Scientist: The target is a phage tail assembly protein from Paracoccaceae, possibly just one domain of it, and the binder is a 68-residue helical minibinder.

Target sequence: MFKLKKNATFLHDVPVQWPVDEIDGKGGFEEVTLKTRYRVLDAETLRMHDDLMSEHGQNAFLRAAIVGFPAVVDDDGQPVPDDDALFDRILGLTFCRVPLLRTYQAAMTGARAKN

Starting binder: SEKFERLVKRVEELIAALEPYASPKDIEFVREFLRDAAKDQNESDLEFLIAMLERGLRKARKKAKEAQ

What is the site like?

Colleague: It is a nonpolar patch, target L52, M53, V98 and L101, flanked by charged target residues D50 and R102. The binder covers it mainly with its second and third helices. All structures and outcomes here are computed, and none is confirmed by experiment.

Scientist: Round 1 changes the starting binder with F29L and F48V. F29, in helix 2, rests against target Q58, R97, V98 and L101, and F48, in helix 3, against target L52, L101 and Q105. What happens?

Colleague: The pair is predicted to be very damaging, leaving no reliable binding pose. Smaller side chains probably underfill the patch, though either change could be responsible.

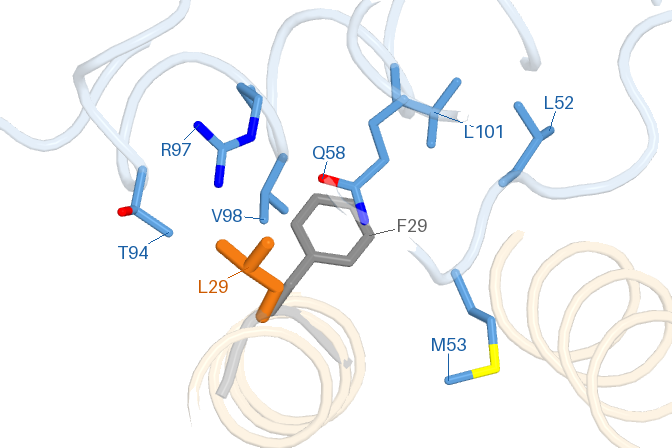
F29L is overlaid on the earlier pose, old side chain gray and new orange, with target residues including Q58, V98 and L101 in blue. In every panel, a dashed line is a polar contact in that particular model; the description keeps to bonds found in a majority of the models.

Scientist: Round 2 combines F29T, F33W and D45W. Like F29, F33 touches target V98 and L101. It also meets target R102, with which D45 forms a salt bridge.

Colleague: This is computed to be strongly unfavorable, with no dependable pose. Lost packing, crowding and a missing negative charge are all plausible causes.

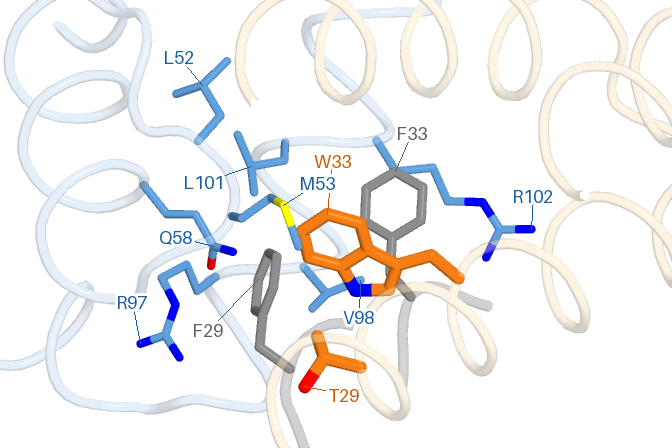
F33W and F29T are shown with target Q58, V98, L101 and R102.

Scientist: Round 3 tries A37S and K59R. A37, in helix 2, grazes target R102, while K59, in helix 3, pairs with target D50.

Colleague: The variant is expected to be a stronger binder and becomes the running best. S37 hydrogen-bonds to target R102, and R59 forms salt bridges with target D50 and D51. The added hydroxyl may help, as may arginine's broad charged group, which can span neighboring carboxylates.

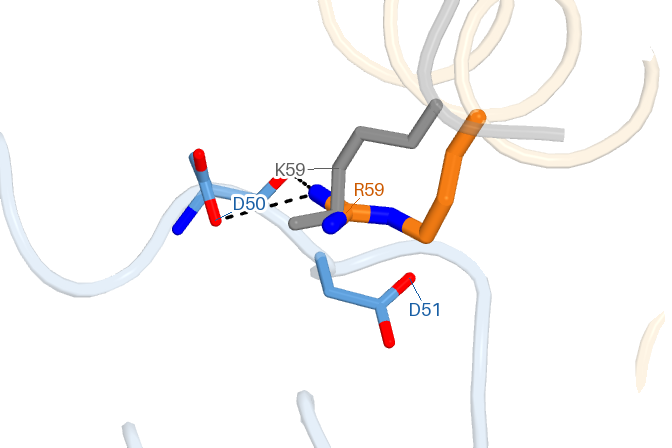
K59R is shown with target D50 and D51.

Scientist: With those carried forward, round 4 adds F29W, D36A and M52L. F29 now also touches target T94, D36 lies against target R102, and M52, in helix 3, covers target L52 and M53.

Colleague: These are predicted to be severely damaging, and the binder cannot be placed with confidence. Tryptophan may be too bulky here, but its effect isn't isolated.

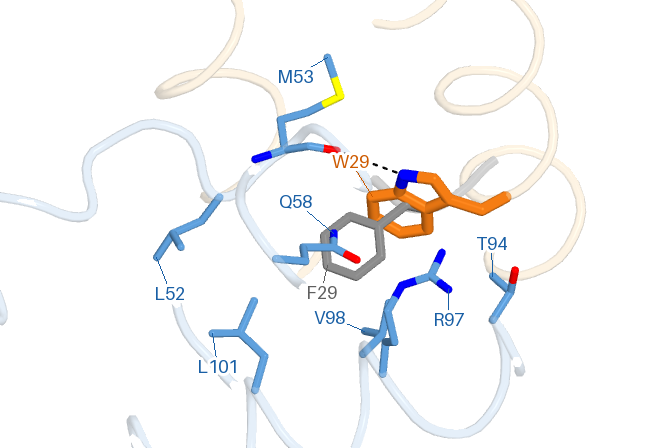
F29W is shown with target Q58, T94, V98 and L101.

Scientist: What about D26M, E32R and R55K in round 5? D26 touches target M53 and S54, E32 touches target F95 and V98, and R55 brushes target D50.

Colleague: A much weaker binder is expected, with no clear pose. Removing two acids from helix 2 and adding an arginine might suit the surface around target R97 and R102 poorly.

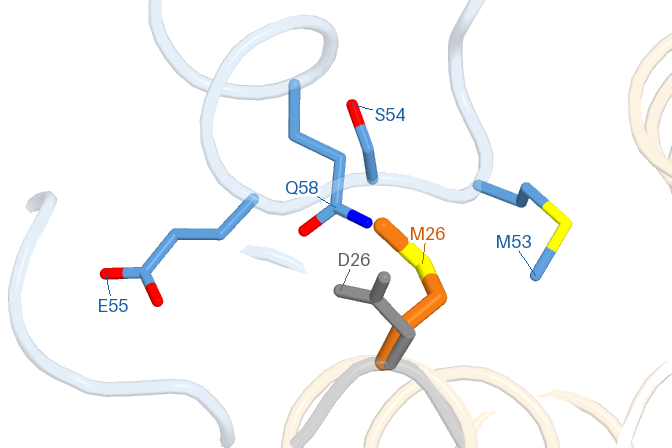
D26M is overlaid on the earlier pose beside target M53, S54 and E55.

Scientist: Round 6 brings A22L, D45G and E47N. A22, in a loop, skims target M53, D45 pairs with target R102, and E47 has no consistent partner.

Colleague: The set is computed to be unfavorable, and its placement is uncertain. Glycine removes the salt-bridging group and can loosen a helix, so D45G is a reasonable suspect.

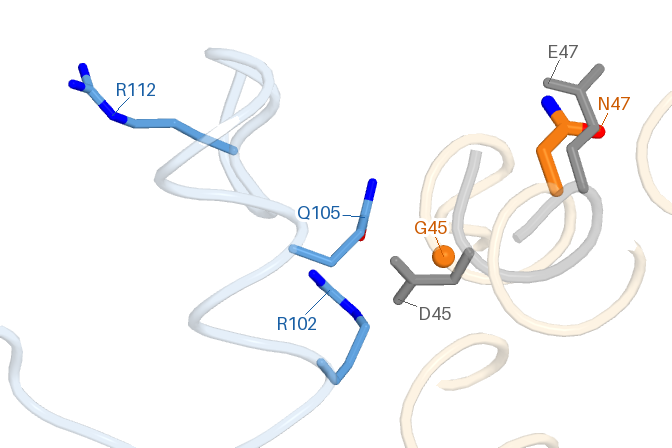
D45G and E47N are shown with target R102, Q105 and R112.

Scientist: Round 7 makes E32G, E47S and M52A. E47 is free of the target, but E32 lies on target F95 and V98, and M52 on target L52 and M53.

Colleague: That is predicted to be highly damaging. No convincing complex emerges, perhaps because trimming positions 32 and 52 strips packing from both contacting helices.

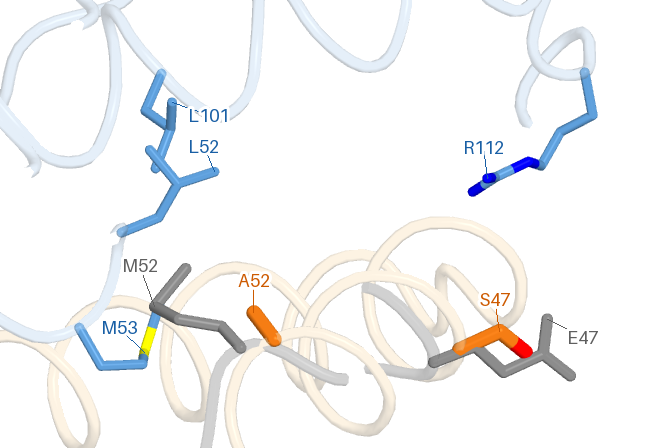
M52A and E47S are shown with target L52, M53, L101 and R112.

Scientist: Round 8 pairs D26H, beside target M53 and S54, with F29S, where the ring reaches from target Q58 to L101.

Colleague: This variant is expected to be a far weaker binder, without a settled pose. A small polar serine probably cannot replace the ring, although histidine may contribute too.

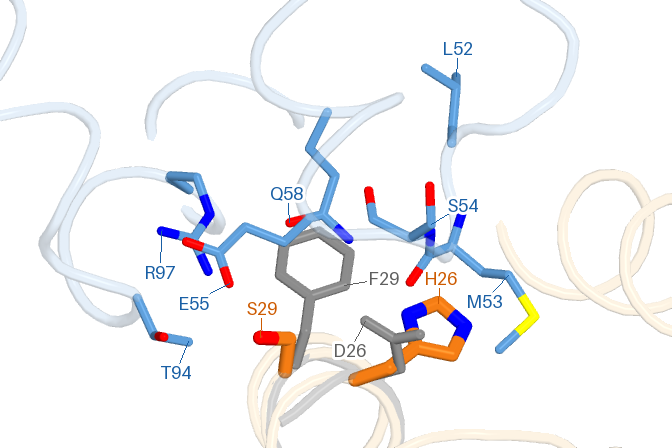
F29S and D26H are overlaid on the earlier pose near target M53, S54, Q58 and T94.

Scientist: In round 9, the changes are F33M, at the contact with target V98 and R102, and E47V, which has no lasting contact to lose.

Colleague: Together they are computed to be unfavorable, and the pose is doubtful. Methionine is still nonpolar, so the flat shape of phenylalanine may matter.

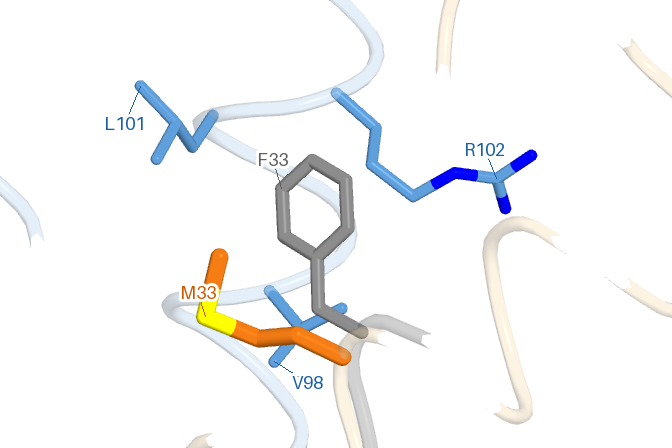
F33M is overlaid on the earlier pose with target V98, L101 and R102.

Scientist: Round 10 uses D40R, E47N and R55K. D40 forms a salt bridge with target R102, E47 is unengaged, and R55 just reaches target D50.

Colleague: A weaker binder is expected, with no trustworthy placement. The likeliest reason is that D40R turns attraction to target R102 into repulsion.

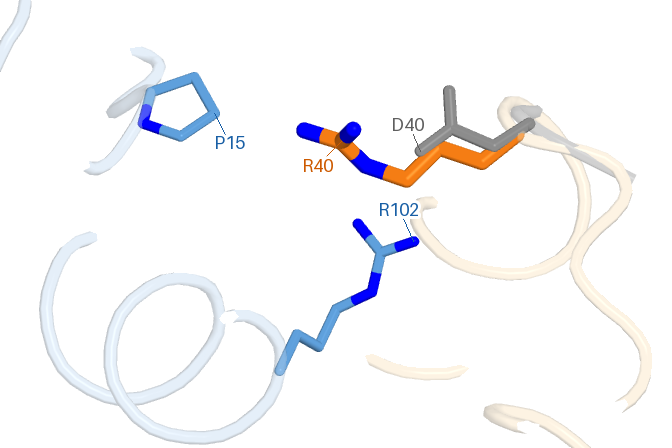
D40R is overlaid on the earlier pose with target P15 and R102.

Scientist: And round 11, with S37T, D45S and F48G? S37 and D45 both hold target R102, while F48 leans on target L52 and Q105.

Colleague: The combination is predicted to be very damaging and yields no firm pose. Helix 3 loses both a charge and a large nonpolar surface, and either could matter.

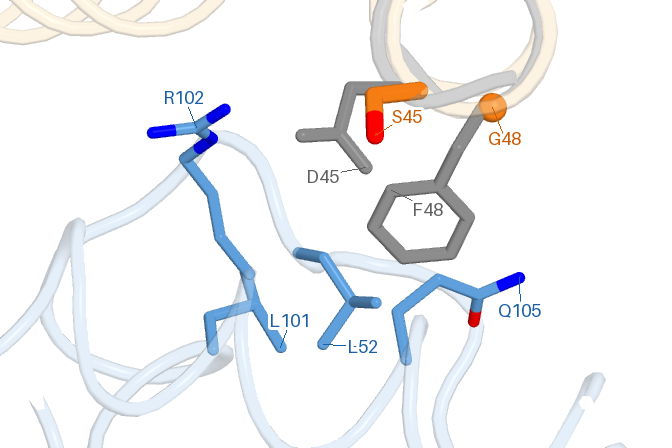
F48G and D45S are overlaid on the earlier pose with target L52, L101, R102 and Q105.

Scientist: Round 12 tries F33W and S44K. F33 sits against target V98 and R102, and S44 has no regular contact.

Colleague: This is computed to be unfavorable, with the pose unresolved. The larger ring may fit poorly, or lysine may add unwelcome positive charge near target R102.

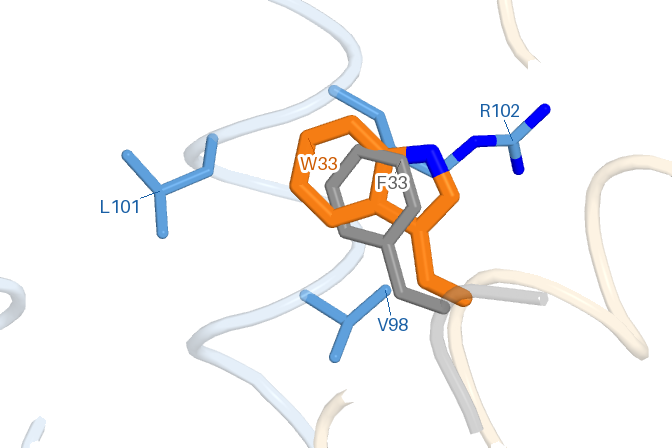
F33W is shown with target V98, L101 and R102.

Scientist: Round 13 makes K25E and M52S. K25 lightly touches target E55, and M52 covers target L52 and M53.

Colleague: The result is expected to be a much weaker binder, lacking a reliable pose. Serine presumably gives up nonpolar packing, while glutamate could repel target E55.

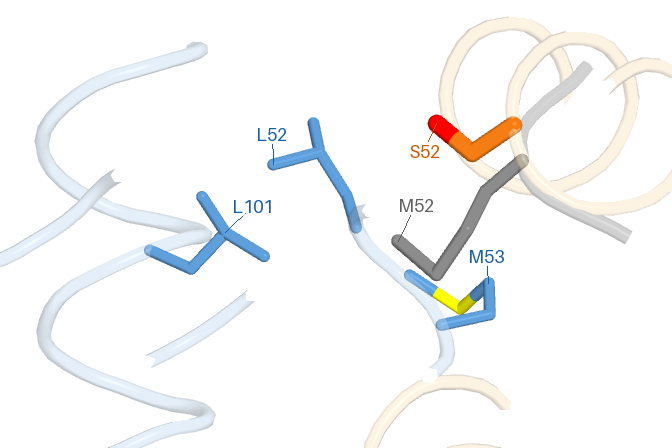
M52S is shown with target L52, M53 and L101.

Scientist: Round 14 combines E32M, S44N and M52I. E32 lies on target F95 and V98, S44 lacks a partner, and M52 meets target L52 and M53.

Colleague: These are predicted to be highly advantageous, and all three enter the running best. M32 covers target T94, F95 and V98, N44 reaches target A111, and I52 keeps methionine's partners. Elsewhere, binder E28 gains a hydrogen bond to target T94 and binder K25 settles against target E55, while binder F29 loses target R97. Methionine plausibly suits that largely nonpolar surface better than glutamate, but no single change can take the credit.

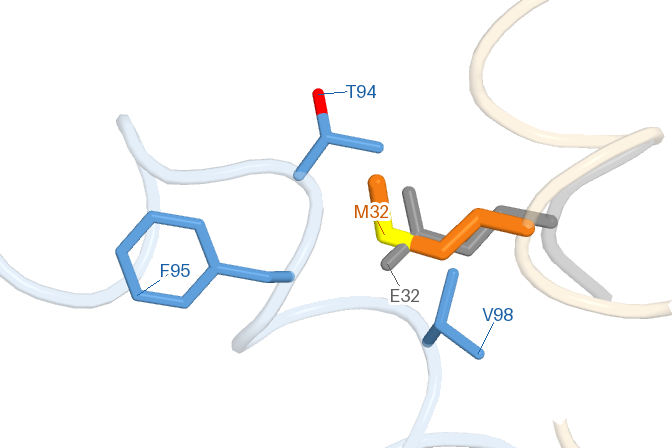
E32M is shown with target T94, F95 and V98.

Scientist: From there, round 15 tries F29Y, D36S and F48Y. F29 touches target Q58, T94, V98 and L101, D36 grazes target Q17, V98 and R102, and F48 meets target L52 and Q105.

Colleague: The set is computed to be strongly unfavorable, with no credible pose. Burying tyrosine's hydroxyl without a partner is costly, which might apply at either ring.

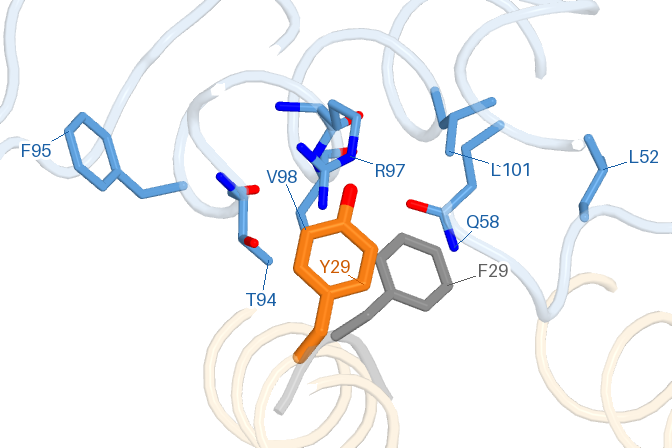
F29Y is overlaid on the earlier pose with target Q58, T94, V98 and L101.

Scientist: Round 16 has F33Y, D40S and R55Y. F33 rests on target V98 and R102, D40 pairs with that arginine, and R55 brushes target D50.

Colleague: Expect a far weaker binder, according to a prediction that leaves its position unclear. The added ring hydroxyl and the lost salt bridge are both candidates.

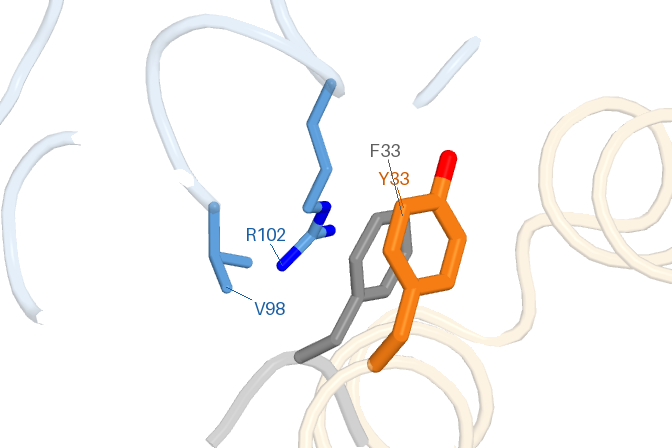
F33Y is shown with target V98 and R102.

Scientist: Round 17 joins F29L and F33W. Both phenylalanines touch target V98, with F29 also on target Q58, T94 and L101, and F33 on target R102.

Colleague: This is predicted to be very damaging, although a pose remains. L29 loses target L101, which W33 picks up. Binder K25 also lets go of target E55, and binder E28 of target T94, suggesting that the redistributed bulk shifts the start of helix 2.

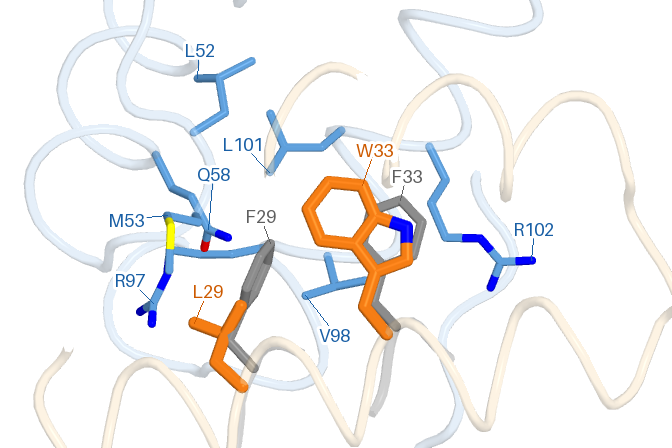
F29L and F33W are shown with target Q58, V98, L101 and R102.

Scientist: Round 18 makes K25R, K39R and K63R. K25 lies against target E55, K39 hydrogen-bonds to target Q17, and K63 has no stable contact.

Colleague: The trio is computed to be favorable and gives a new running best. R25 forms a salt bridge with target E55 and a hydrogen bond to the backbone of target G92, which may outweigh its closeness to positive target R97. R39 only grazes target Q17, and R63 stays unengaged. Binder F29 regains target R97 and binder D26 packs against target S54, while binder L53 eases off target M53.

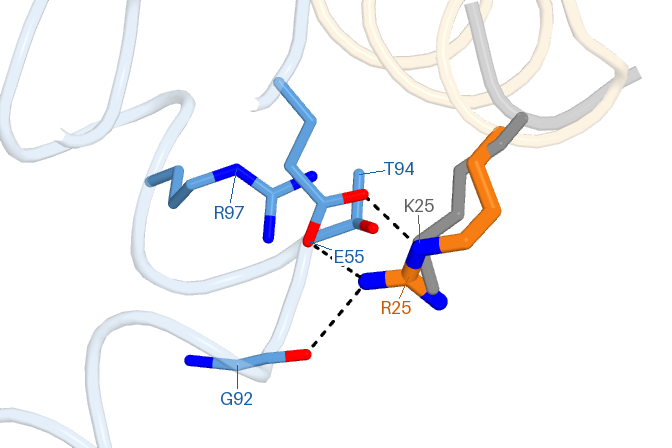
K25R is shown with target E55, G92, T94 and R97.

Scientist: Round 19 adds D26E, D45E and L53K. D26 touches target M53 and S54 and hydrogen-bonds to the backbone of target E55. D45 pairs with target R102, and L53 skims target M53.

Colleague: These are predicted to be severely damaging, and the binder adopts a different pose. E26 lands on target I23 and G28, E45 on target L93, T94 and F95, and K53 hydrogen-bonds to the backbone of target V20 and G28. The longer acids may misfit the original site, or lysine may disturb nonpolar packing.

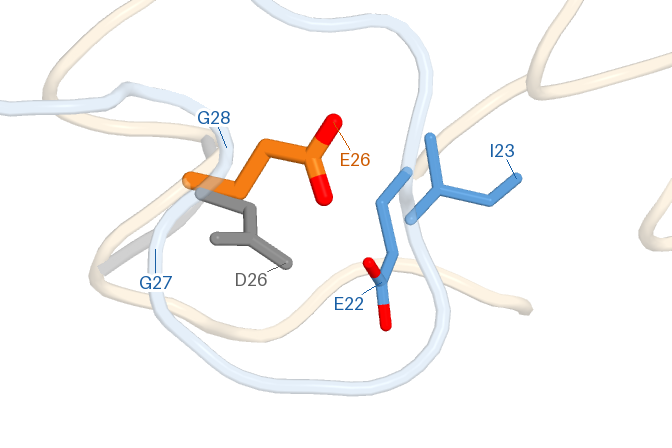
D26E is shown with the old binder overlaid on the new pose, near target E22, I23, G27 and G28.

Scientist: Which design is best overall?

Colleague: The one from round 18, expected to be a much stronger binder than the start, with a confidently predicted interface. It carries K25R, E32M, A37S, K39R, S44N, M52I, K59R and K63R.

Its sequence: SEKFERLVKRVEELIAALEPYASPRDIEFVRMFLRDSARDQNENDLEFLIAILERGLRRARKRAKEAQ

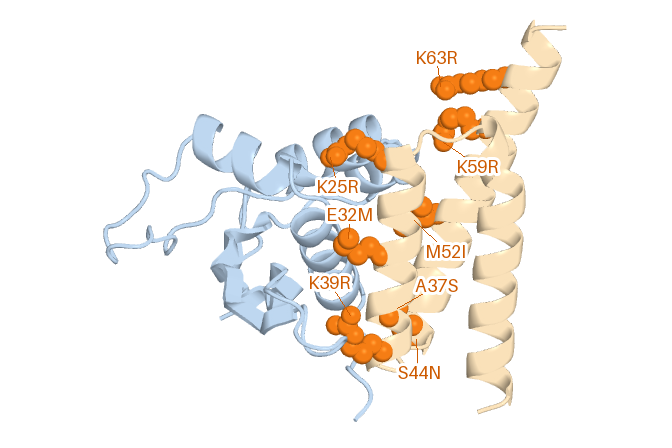
The final complex has the target pale blue, the binder pale orange, and side chains that differ from the start as orange spheres.

Scientist: So what does this target want from a binder?

Colleague: The predictions favor a closely fitted nonpolar center. That means phenylalanine at binder positions 29, 33 and 48 over target L52, V98 and L101, methionine at 32 against target F95, and isoleucine or methionine at 52 against target L52 and M53.

Around it, they favor matching polar groups: binder S37, D40 and D45 for target R102, binder R59 for target D50 and D51, binder R25 and D26 for target E55, and binder E28 for target T94.

Since changes come in groups, each preference is an inference. Still, the predictions argue against resizing or hydroxylating the three rings, shrinking position 52, replacing D26, or removing the acids that face target R102.